How does a small antibody domain hold on to helices where charged side chains sit right beside greasy ones? Covering the greasy groups pays, but burying a charge without a partner costs. The target is a bacterial polymerase nucleotidyl transferase domain-containing protein, and the binder is a nanobody.

Target sequence: MDKKEILEAISRQKLYLHEKYHVKNIGVFGSVARDEQTENSDVDVLVEFESPIGFFEFVRMEDFLSGILRKKVDLVSRKALKSAMKDDVLKETIYV

Starting nanobody: EVQLVESGGGLVQAGGSLRLSCVASGITISGKEMAWYRQPPGNERDWVATIDDDGTYYADSVKGRFTVSRDNAKNTLYLQMNSLEPEDTATYYCWDPKLDIWGQGTLVTVSS

The predicted pose of the binder on its target:
């Protein structure tokens, strides 16, 4: 999957993710966003929630996204970003 | 091979009801995430409803009128559509998101 295909696959799920997991915004960062991914690259996904979700729901969402992308997804909550990396991640994130 | 086959579409007057079926073969749908999408004439496919192991989820445009369910013994996904409106006219598809497998679709036409 290239960057466009990854973004479209997530976009098709956006309303479902909003209804089930309270997703407000979702996007891709890291090597995929920079067009530097390899066949085995993980997909870094940034998410922002309208309301808190539990740890199990977060893991289930990560597994769900891994399933639809057929790649390992590293799901990162915007709220959990460390201060040192926050600006770089937000600058490069491509939102769906 | 995995196949999804939709049926139950047809012509119905506004205010009417239909129940769509999606029979799965090659997979067991119990506990799986399964979805209904629809494609209005000349438009993109739109999400309608999803069922998973936790519950059911609906697009705003169909909440309160449509109900997704399944019969695990028959390996069949259902979409009960009540209070149909002309805007519900579309080809309806069932979809397995993880396998990225779509059915062939069933046409629903709602006349005014």
């Amino acid at each position: 999957m290239d960057k466009k295909e990854i973004l479209e696959a997530i976009s098709r799920q956006k309303l479902y993710l909003h209804e089930k997991y309270h997703v407000k915004n979702i996007g891709v960062f890291g090597s995929v966003a920079r067009d530097e991914q390899t066949e085995n690259s993980d997909v870094d996904v940034l998410v922002e929630f309208e309301s808190p979700i539990g740890f199990f729901e977060f893991v289930r969402m990560e597994d769900f996204l891994s399933g639809i992308l057929r790649k390992k997804v590293d799901l990162v909550s915007r709220k959990a970003l460390k201060s040192a990396m926050k600006d770089d991640v937000l600058k490069e994130t491509i939102y769906v | 091979e995995v196949q999804l086959v939709e049926s139950g579409g047809g012509l119905v007057q506004a205010g009417g009801s239909l129940r769509l079926s999606c029979v799965a073969s090659g997979i067991t749908i119990s506990g799986k995430e399964m979805a209904w999408y629809r494609q209005p004439p000349g438009n993109e496919r739109d999400w309608v409803a999803t069922i998973d192991d936790d519950g059911t989820y609906y697009a705003d445009s169909v909440k309160g009128r449509f109900t997704v369910s399944r019969d695990n013994a028959k390996n069949t996904l259902y979409l009960q559509m009540n209070s149909l409106e002309p805007e519900d006219t579309a080809t309806y598809y069932c979809w397995d998101p993880k396998l990225d497998i779509w059915g062939q679709g069933t046409l629903v036409t709602v006349s005014s």

Nothing here is measured in a lab: structures and outcomes alike are computed. Each design makes swaps in the template, the best nanobody so far, and is compared with it. Positions are numbered sequentially along each chain, not by an antibody scheme.

The starting template has no reliable pose, so its contacts are unknown. Would L to W at position 99 and D to L at position 100, both in CDR3, tighten or loosen the predicted grip? Loosen it. This design has no dependable pose either, so contacts cannot explain why.

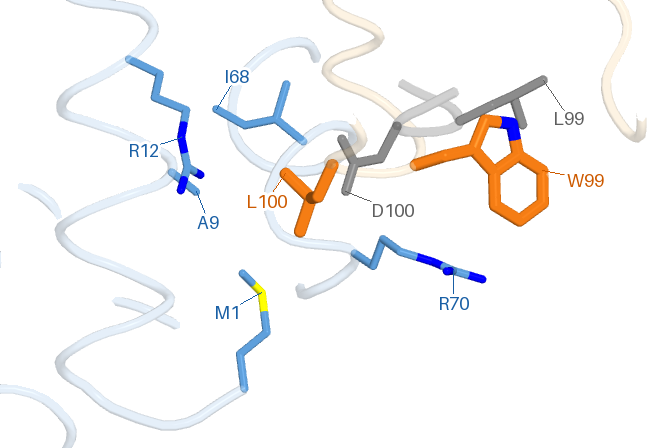
L to W at 99 and D to L at 100 near target R12, I68 and R70, with old side chains gray, new ones orange and target residues blue. Throughout, dashed lines are the polar contacts of just the one model drawn; the text counts only contacts that most of the models share.

Would you expect T to S at position 50 and D to F at position 53, in CDR2, to help the same template engage the target? No, the pair is predicted to hinder engagement. The pose stays uncertain, and neither swap can be singled out.

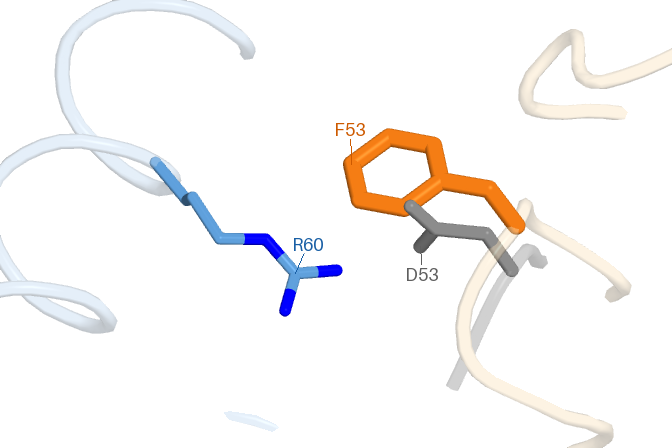
D to F at 53 near target R60.

Imagine the starting template with E to L at position 33, in CDR1, and D to E at position 54, in CDR2. How would its affinity compare? It is predicted to be higher, and this design becomes the template. A credible pose appears: binder L33 rests against target Y16 and F64, while binder E54 forms salt bridges with K20 and R60 and lies along R60. Removing a charge beside aromatic rings plausibly helps, though the swaps arrive together.

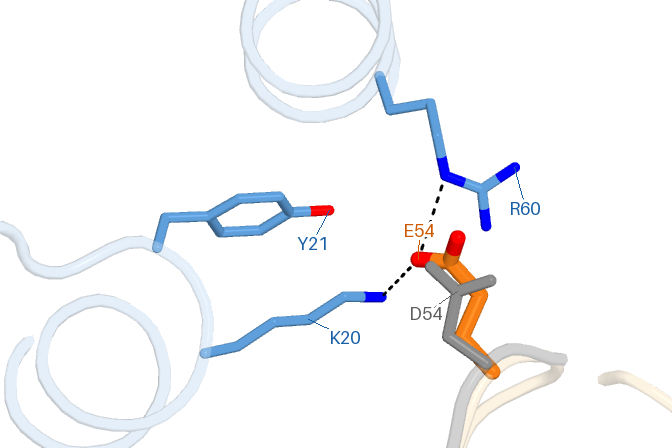
D to E at 54 with target K20, Y21 and R60.

Binder D100 now forms a salt bridge with target R12. Would D to L at position 100 tighten or loosen the modelled grip? Neither, likely, and the template stays. The leucine lies against target I68 and R70. Elsewhere, binder Y37 gains a hydrogen bond to Q13 and binder W95 leaves R12, so gains and losses may cancel.

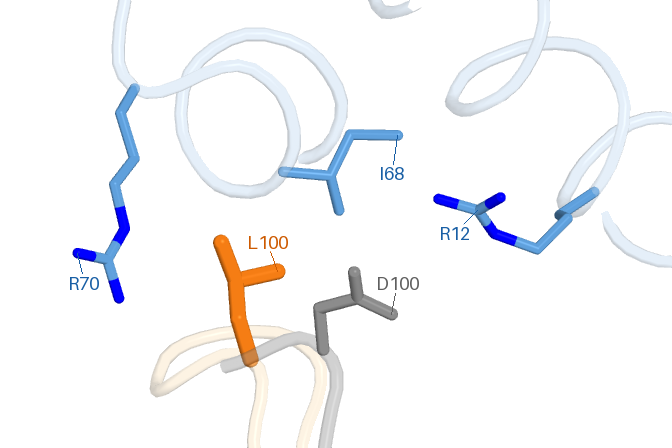
D to L at 100 with target R12, I68 and R70.

Binder L99 only grazes target R70. Would you expect L to F at position 99 to help? No, predicted engagement seems unaffected, and the swap is dropped. F99 hydrogen bonds to R70 through its backbone, which needs no particular side chain. Binder Y37 and W95 shift as in the previous design.

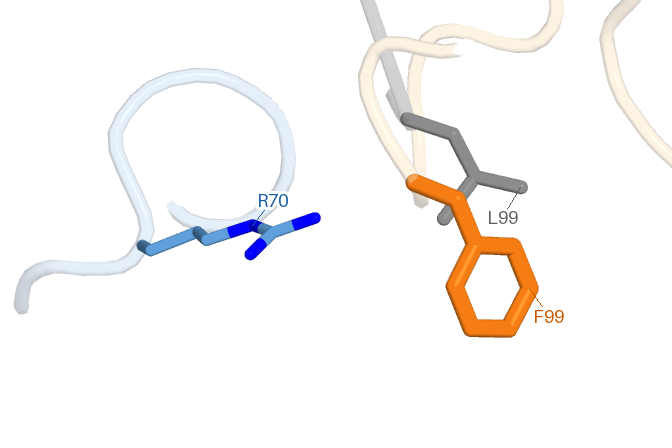
L to F at 99 with target R70.

Binder D52, in CDR2, hydrogen bonds to target Y16 and forms a salt bridge with K20. With only D to E at position 52, how would affinity compare? It is predicted to be far lower, and the pose becomes unreliable. The charge is unchanged, so the extra carbon probably pushes the carboxylate past its partners.

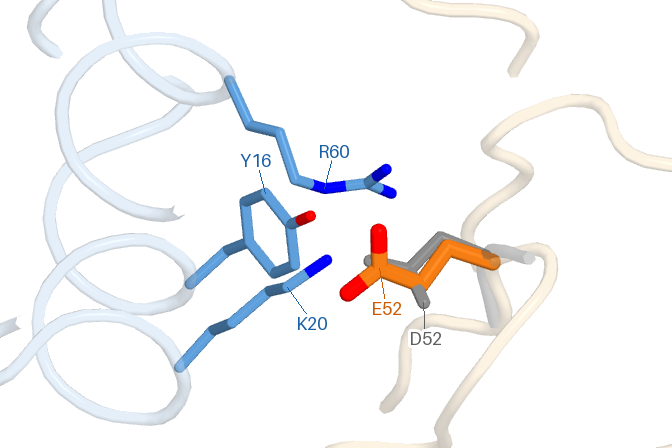
D to E at 52, laid onto the template's pose, with target Y16, K20 and R60.

Binder T50 sits against target Y16, which D52 also contacts. Would T to L at position 50 together with D to E at position 52 tighten or loosen the predicted grip? Loosen it greatly, leaving no trustworthy pose. E52 does that alone, so we learn only that L50 fails to rescue it.

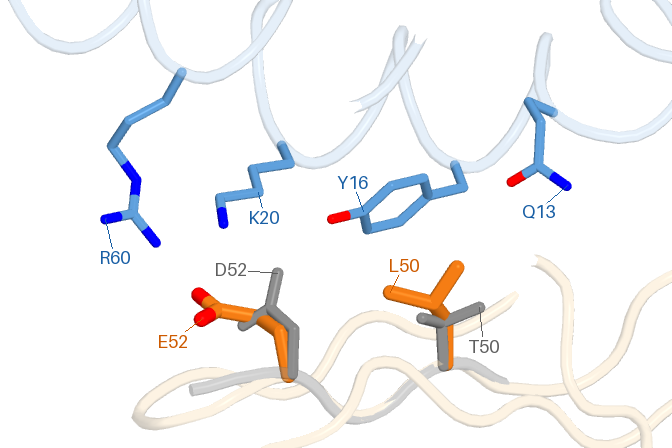
T to L at 50 and D to E at 52, laid onto the template's pose, with target Y16, K20 and R60.

Binder D52 and E54 share target K20, and E54 also reaches R60. Would you expect D to F at position 52 with E to D at position 54 to help? No, the pair should hinder modelled engagement severely. No firm pose remains. Phenylalanine cannot supply aspartate's polar bonds, which makes it the likelier culprit.

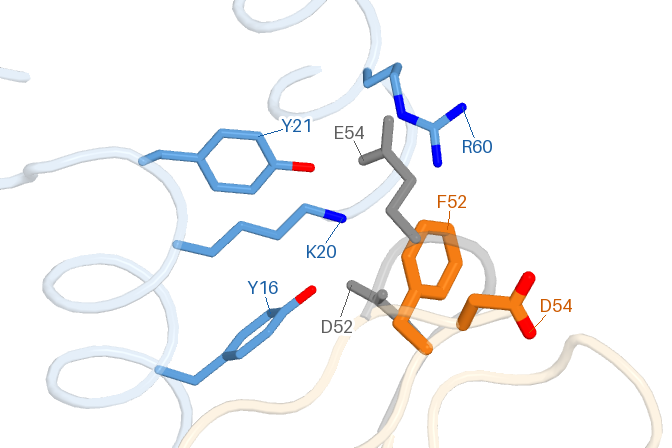
D to F at 52 and E to D at 54, laid onto the template's pose, with target Y16, K20 and R60.

Binder P97, in CDR3, just brushes target Q13 and I68. Imagine P to W at position 97: how would affinity compare? It is predicted to be higher, giving a new template. W97 covers target F64, G67 and I68 and hydrogen bonds to the backbone of F64, while binder W95 gains I68. Glycine's lack of a side chain probably leaves room for the broad ring. The gain comes despite binder L33 and D52 losing their contacts with Y16.

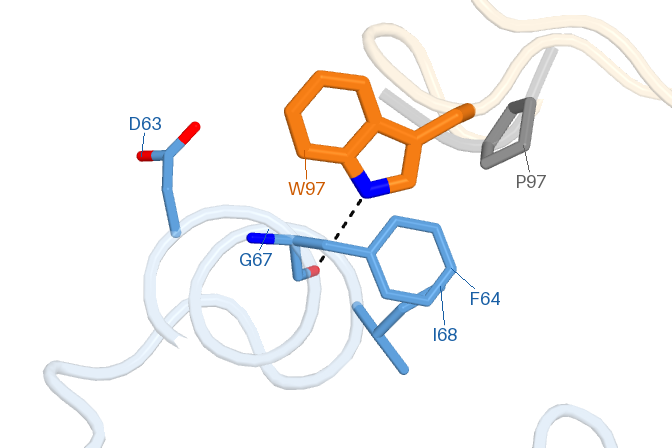
P to W at 97, with the old binder laid onto the new pose, beside target F64, G67 and I68.

Binder D52 still pairs with target K20, and binder W95 leans on I68. Would D to Q at position 52 and W to N at position 95 tighten or loosen the predicted grip? Loosen it sharply, and the pose is no longer credible. A charge and a large hydrophobic ring vanish together, and either loss could be responsible.

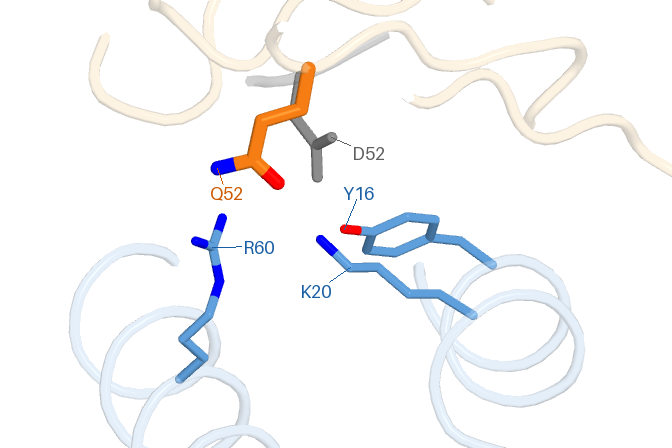
D to Q at 52, laid onto the template's pose, with target Y16, K20 and R60.

Binder L33 touches target F64, and binder Y58, in CDR2, skims E19. Would you expect L to R at position 33 with Y to N at position 58 to help? No, predicted engagement suffers badly. R33 keeps F64 and hydrogen bonds to target Y16 and Y21, but brings positive charge close to K20 and R60. N58 still only skims E19, while binder W97 loses its hydrogen bond and its contact with I68. Repulsion may outweigh the new bonds, though the arginine is not tested alone.

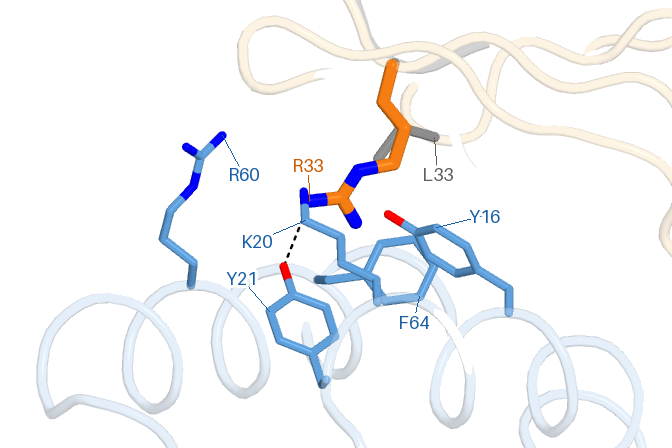
L to R at 33 with target Y16, K20, Y21, R60 and F64.

In the template, L33 meets target F64, and the backbone of L99 bonds to target R70. With L to P at position 33 and L to W at position 99, how would affinity compare? It is predicted to be higher, and both swaps carry forward. P33 keeps F64, while W99 hardly reaches R70. Binder D52 regains its bond to Y16, and binder Y37 settles against R12 and bonds to its backbone. Compact proline may let the surfaces seat better, but the credit cannot be divided.

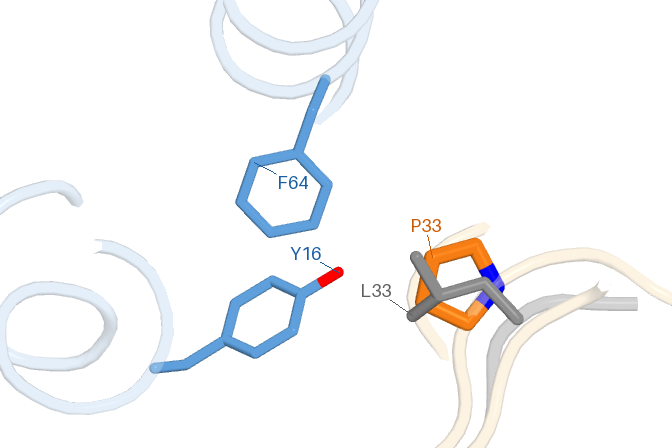
L to P at 33 with target Y16 and F64.

Binder E54 bridges target K20 and R60, and binder Y57 lies on Y16 and K20. Would E to W at position 54 and Y to R at position 57 tighten or loosen the modelled grip? Loosen it drastically, with no reliable pose left. Removing an acid and adding a base beside a positive patch probably spoils the charge match.

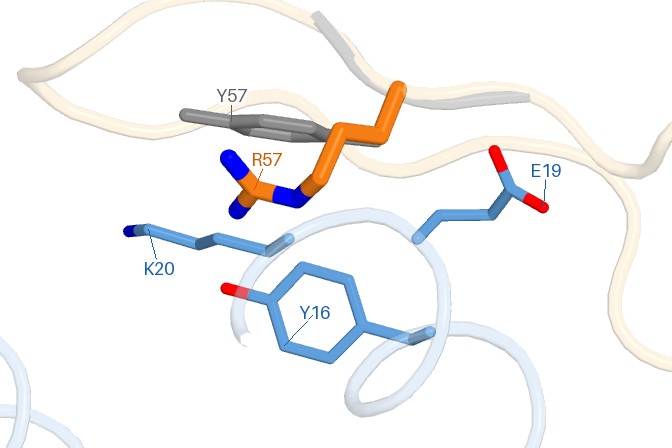
Y to R at 57, laid onto the template's pose, with target Y16, E19 and K20.

Binder G31, in CDR1, makes no lasting contact with the target. Would you expect G to E at position 31 to help? Yes, it is predicted to help, and the template takes it on. E31 makes no lasting contact either, so the contacts do not explain the gain.

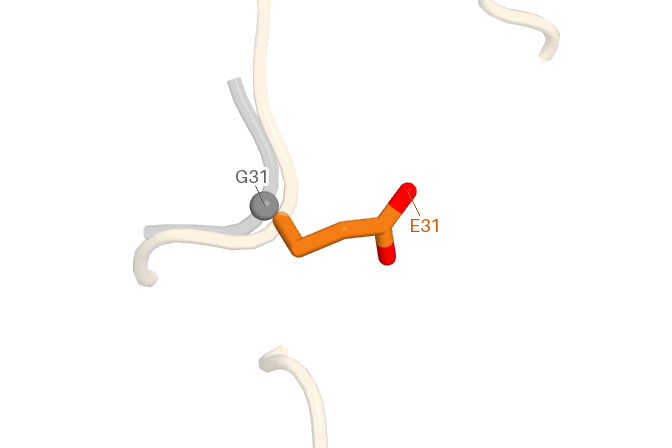
G to E at 31, with no target residue close enough to draw.

Binder W95 now covers target F64 and I68, while W97 covers F64 and G67 and bonds to the F64 backbone. Imagine W to H at position 95 and W to L at position 97: how would affinity compare? It is predicted to be far lower. H95 only grazes target R12 and Q13, and L97 touches Q13, Y16 and F64 without the hydrogen bond. The smaller side chains seem unable to cover the hydrophobic patch, and a new salt bridge from binder D100 to R12 does not compensate.

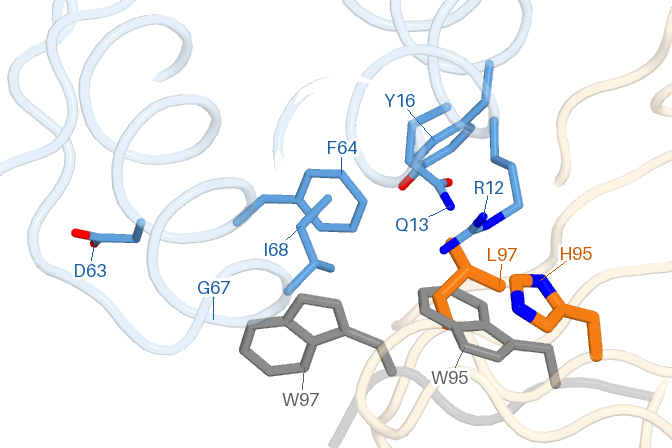
W to H at 95 and W to L at 97 with target Q13, Y16, F64 and I68.

Binder P33 and W95 both contact target F64, and W95 also meets I68. Would P to L at position 33 and W to Y at position 95 tighten or loosen the predicted grip? Loosen it greatly. L33 touches Y16 and F64, but Y95 keeps only I68, and the bonds from binder Y37 to R12 and D52 to Y16 disappear. Leucine served in earlier templates, so suspicion leans toward tyrosine, without proof.

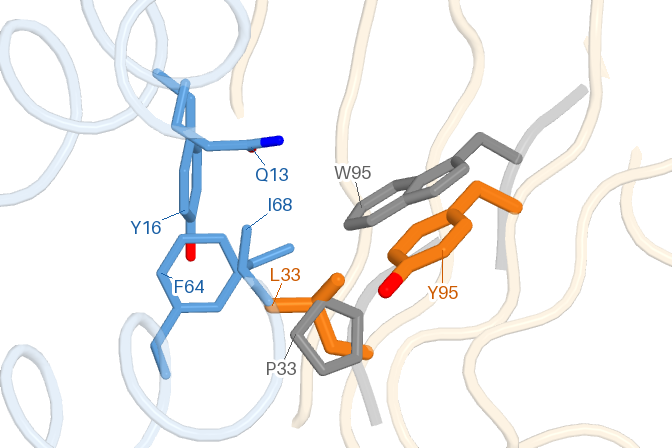
P to L at 33 and W to Y at 95 with target Y16, F64 and I68.

Binder E54 pairs with target K20 and R60. Would you expect E to D at position 54, on its own, to help? No, modelled engagement seems unaffected, so E54 stays. D54 keeps both salt bridges, suggesting that length matters little here. In hindsight, this points to L33 for the first gain and to F52 for the collapse that included D54.

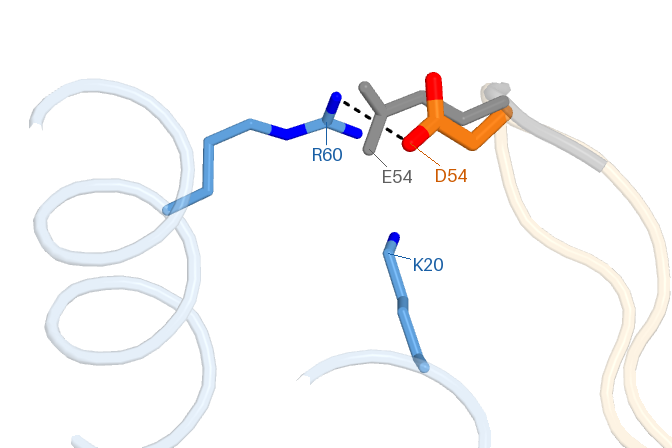
E to D at 54 with target K20 and R60.

Binder D53 forms a salt bridge with target R60, and W95 rests on F64 and I68. With D to R at position 53 and W to Y at position 95, how would affinity compare? It is predicted to be far lower. R53 finds no steady partner, Y95 merely brushes target R12 and Q13, and binder W97 loses its hydrogen bond. Charge reversal and poorer hydrophobic cover may both contribute.

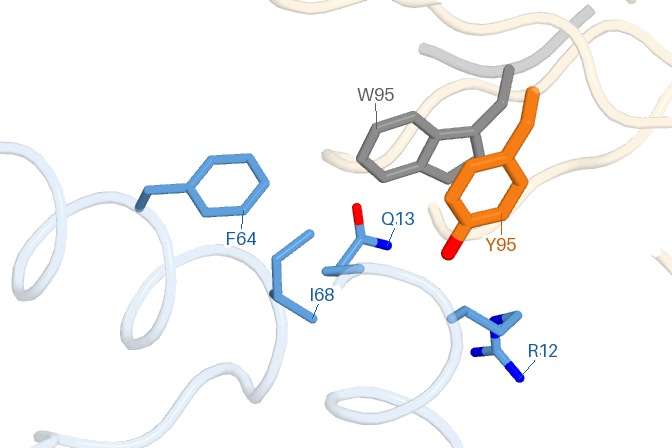
W to Y at 95 with target R12, Q13, F64 and I68.

The best design carries E31, P33, E54, W97 and W99. Its modelled interface is confident, and it is predicted to engage the target far better than the starting nanobody.

Final nanobody: EVQLVESGGGLVQAGGSLRLSCVASGITISEKPMAWYRQPPGNERDWVATIDDEGTYYADSVKGRFTVSRDNAKNTLYLQMNSLEPEDTATYYCWDWKWDIWGQGTLVTVSS

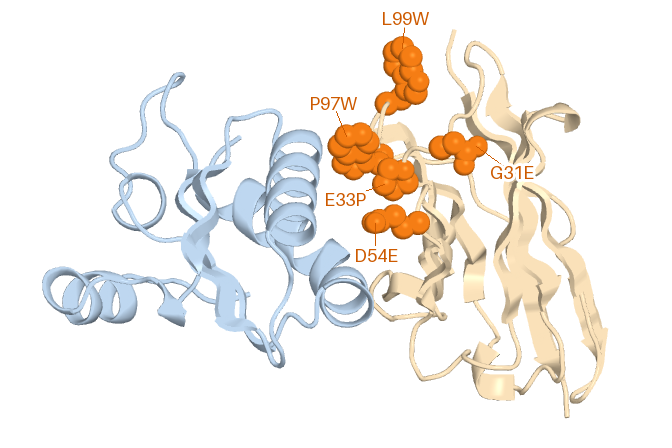
The final complex, with the target pale blue, the binder pale orange and side chains that differ from the start as orange spheres.

What does this target want? The predictions favor acids at binder positions 52 to 54, facing target K20 and R60. Position 52 appears to need aspartate's short reach, while 54 accepts either acid. Over target F64, G67 and I68, they favor tryptophans at 95 and 97, with nonpolar proline at 33 beside F64. Binder W47, T50 and Y57 surround target Y16, and framework Y37 holds R12 and Q13, though none is tested alone. Positions 99 and 100 look tolerant, and glutamate at 31 is favored for reasons unseen.

The predictions argue against lengthening D52, shrinking either central tryptophan, or placing arginine near target K20 and R60, although the last two warnings rest on paired swaps.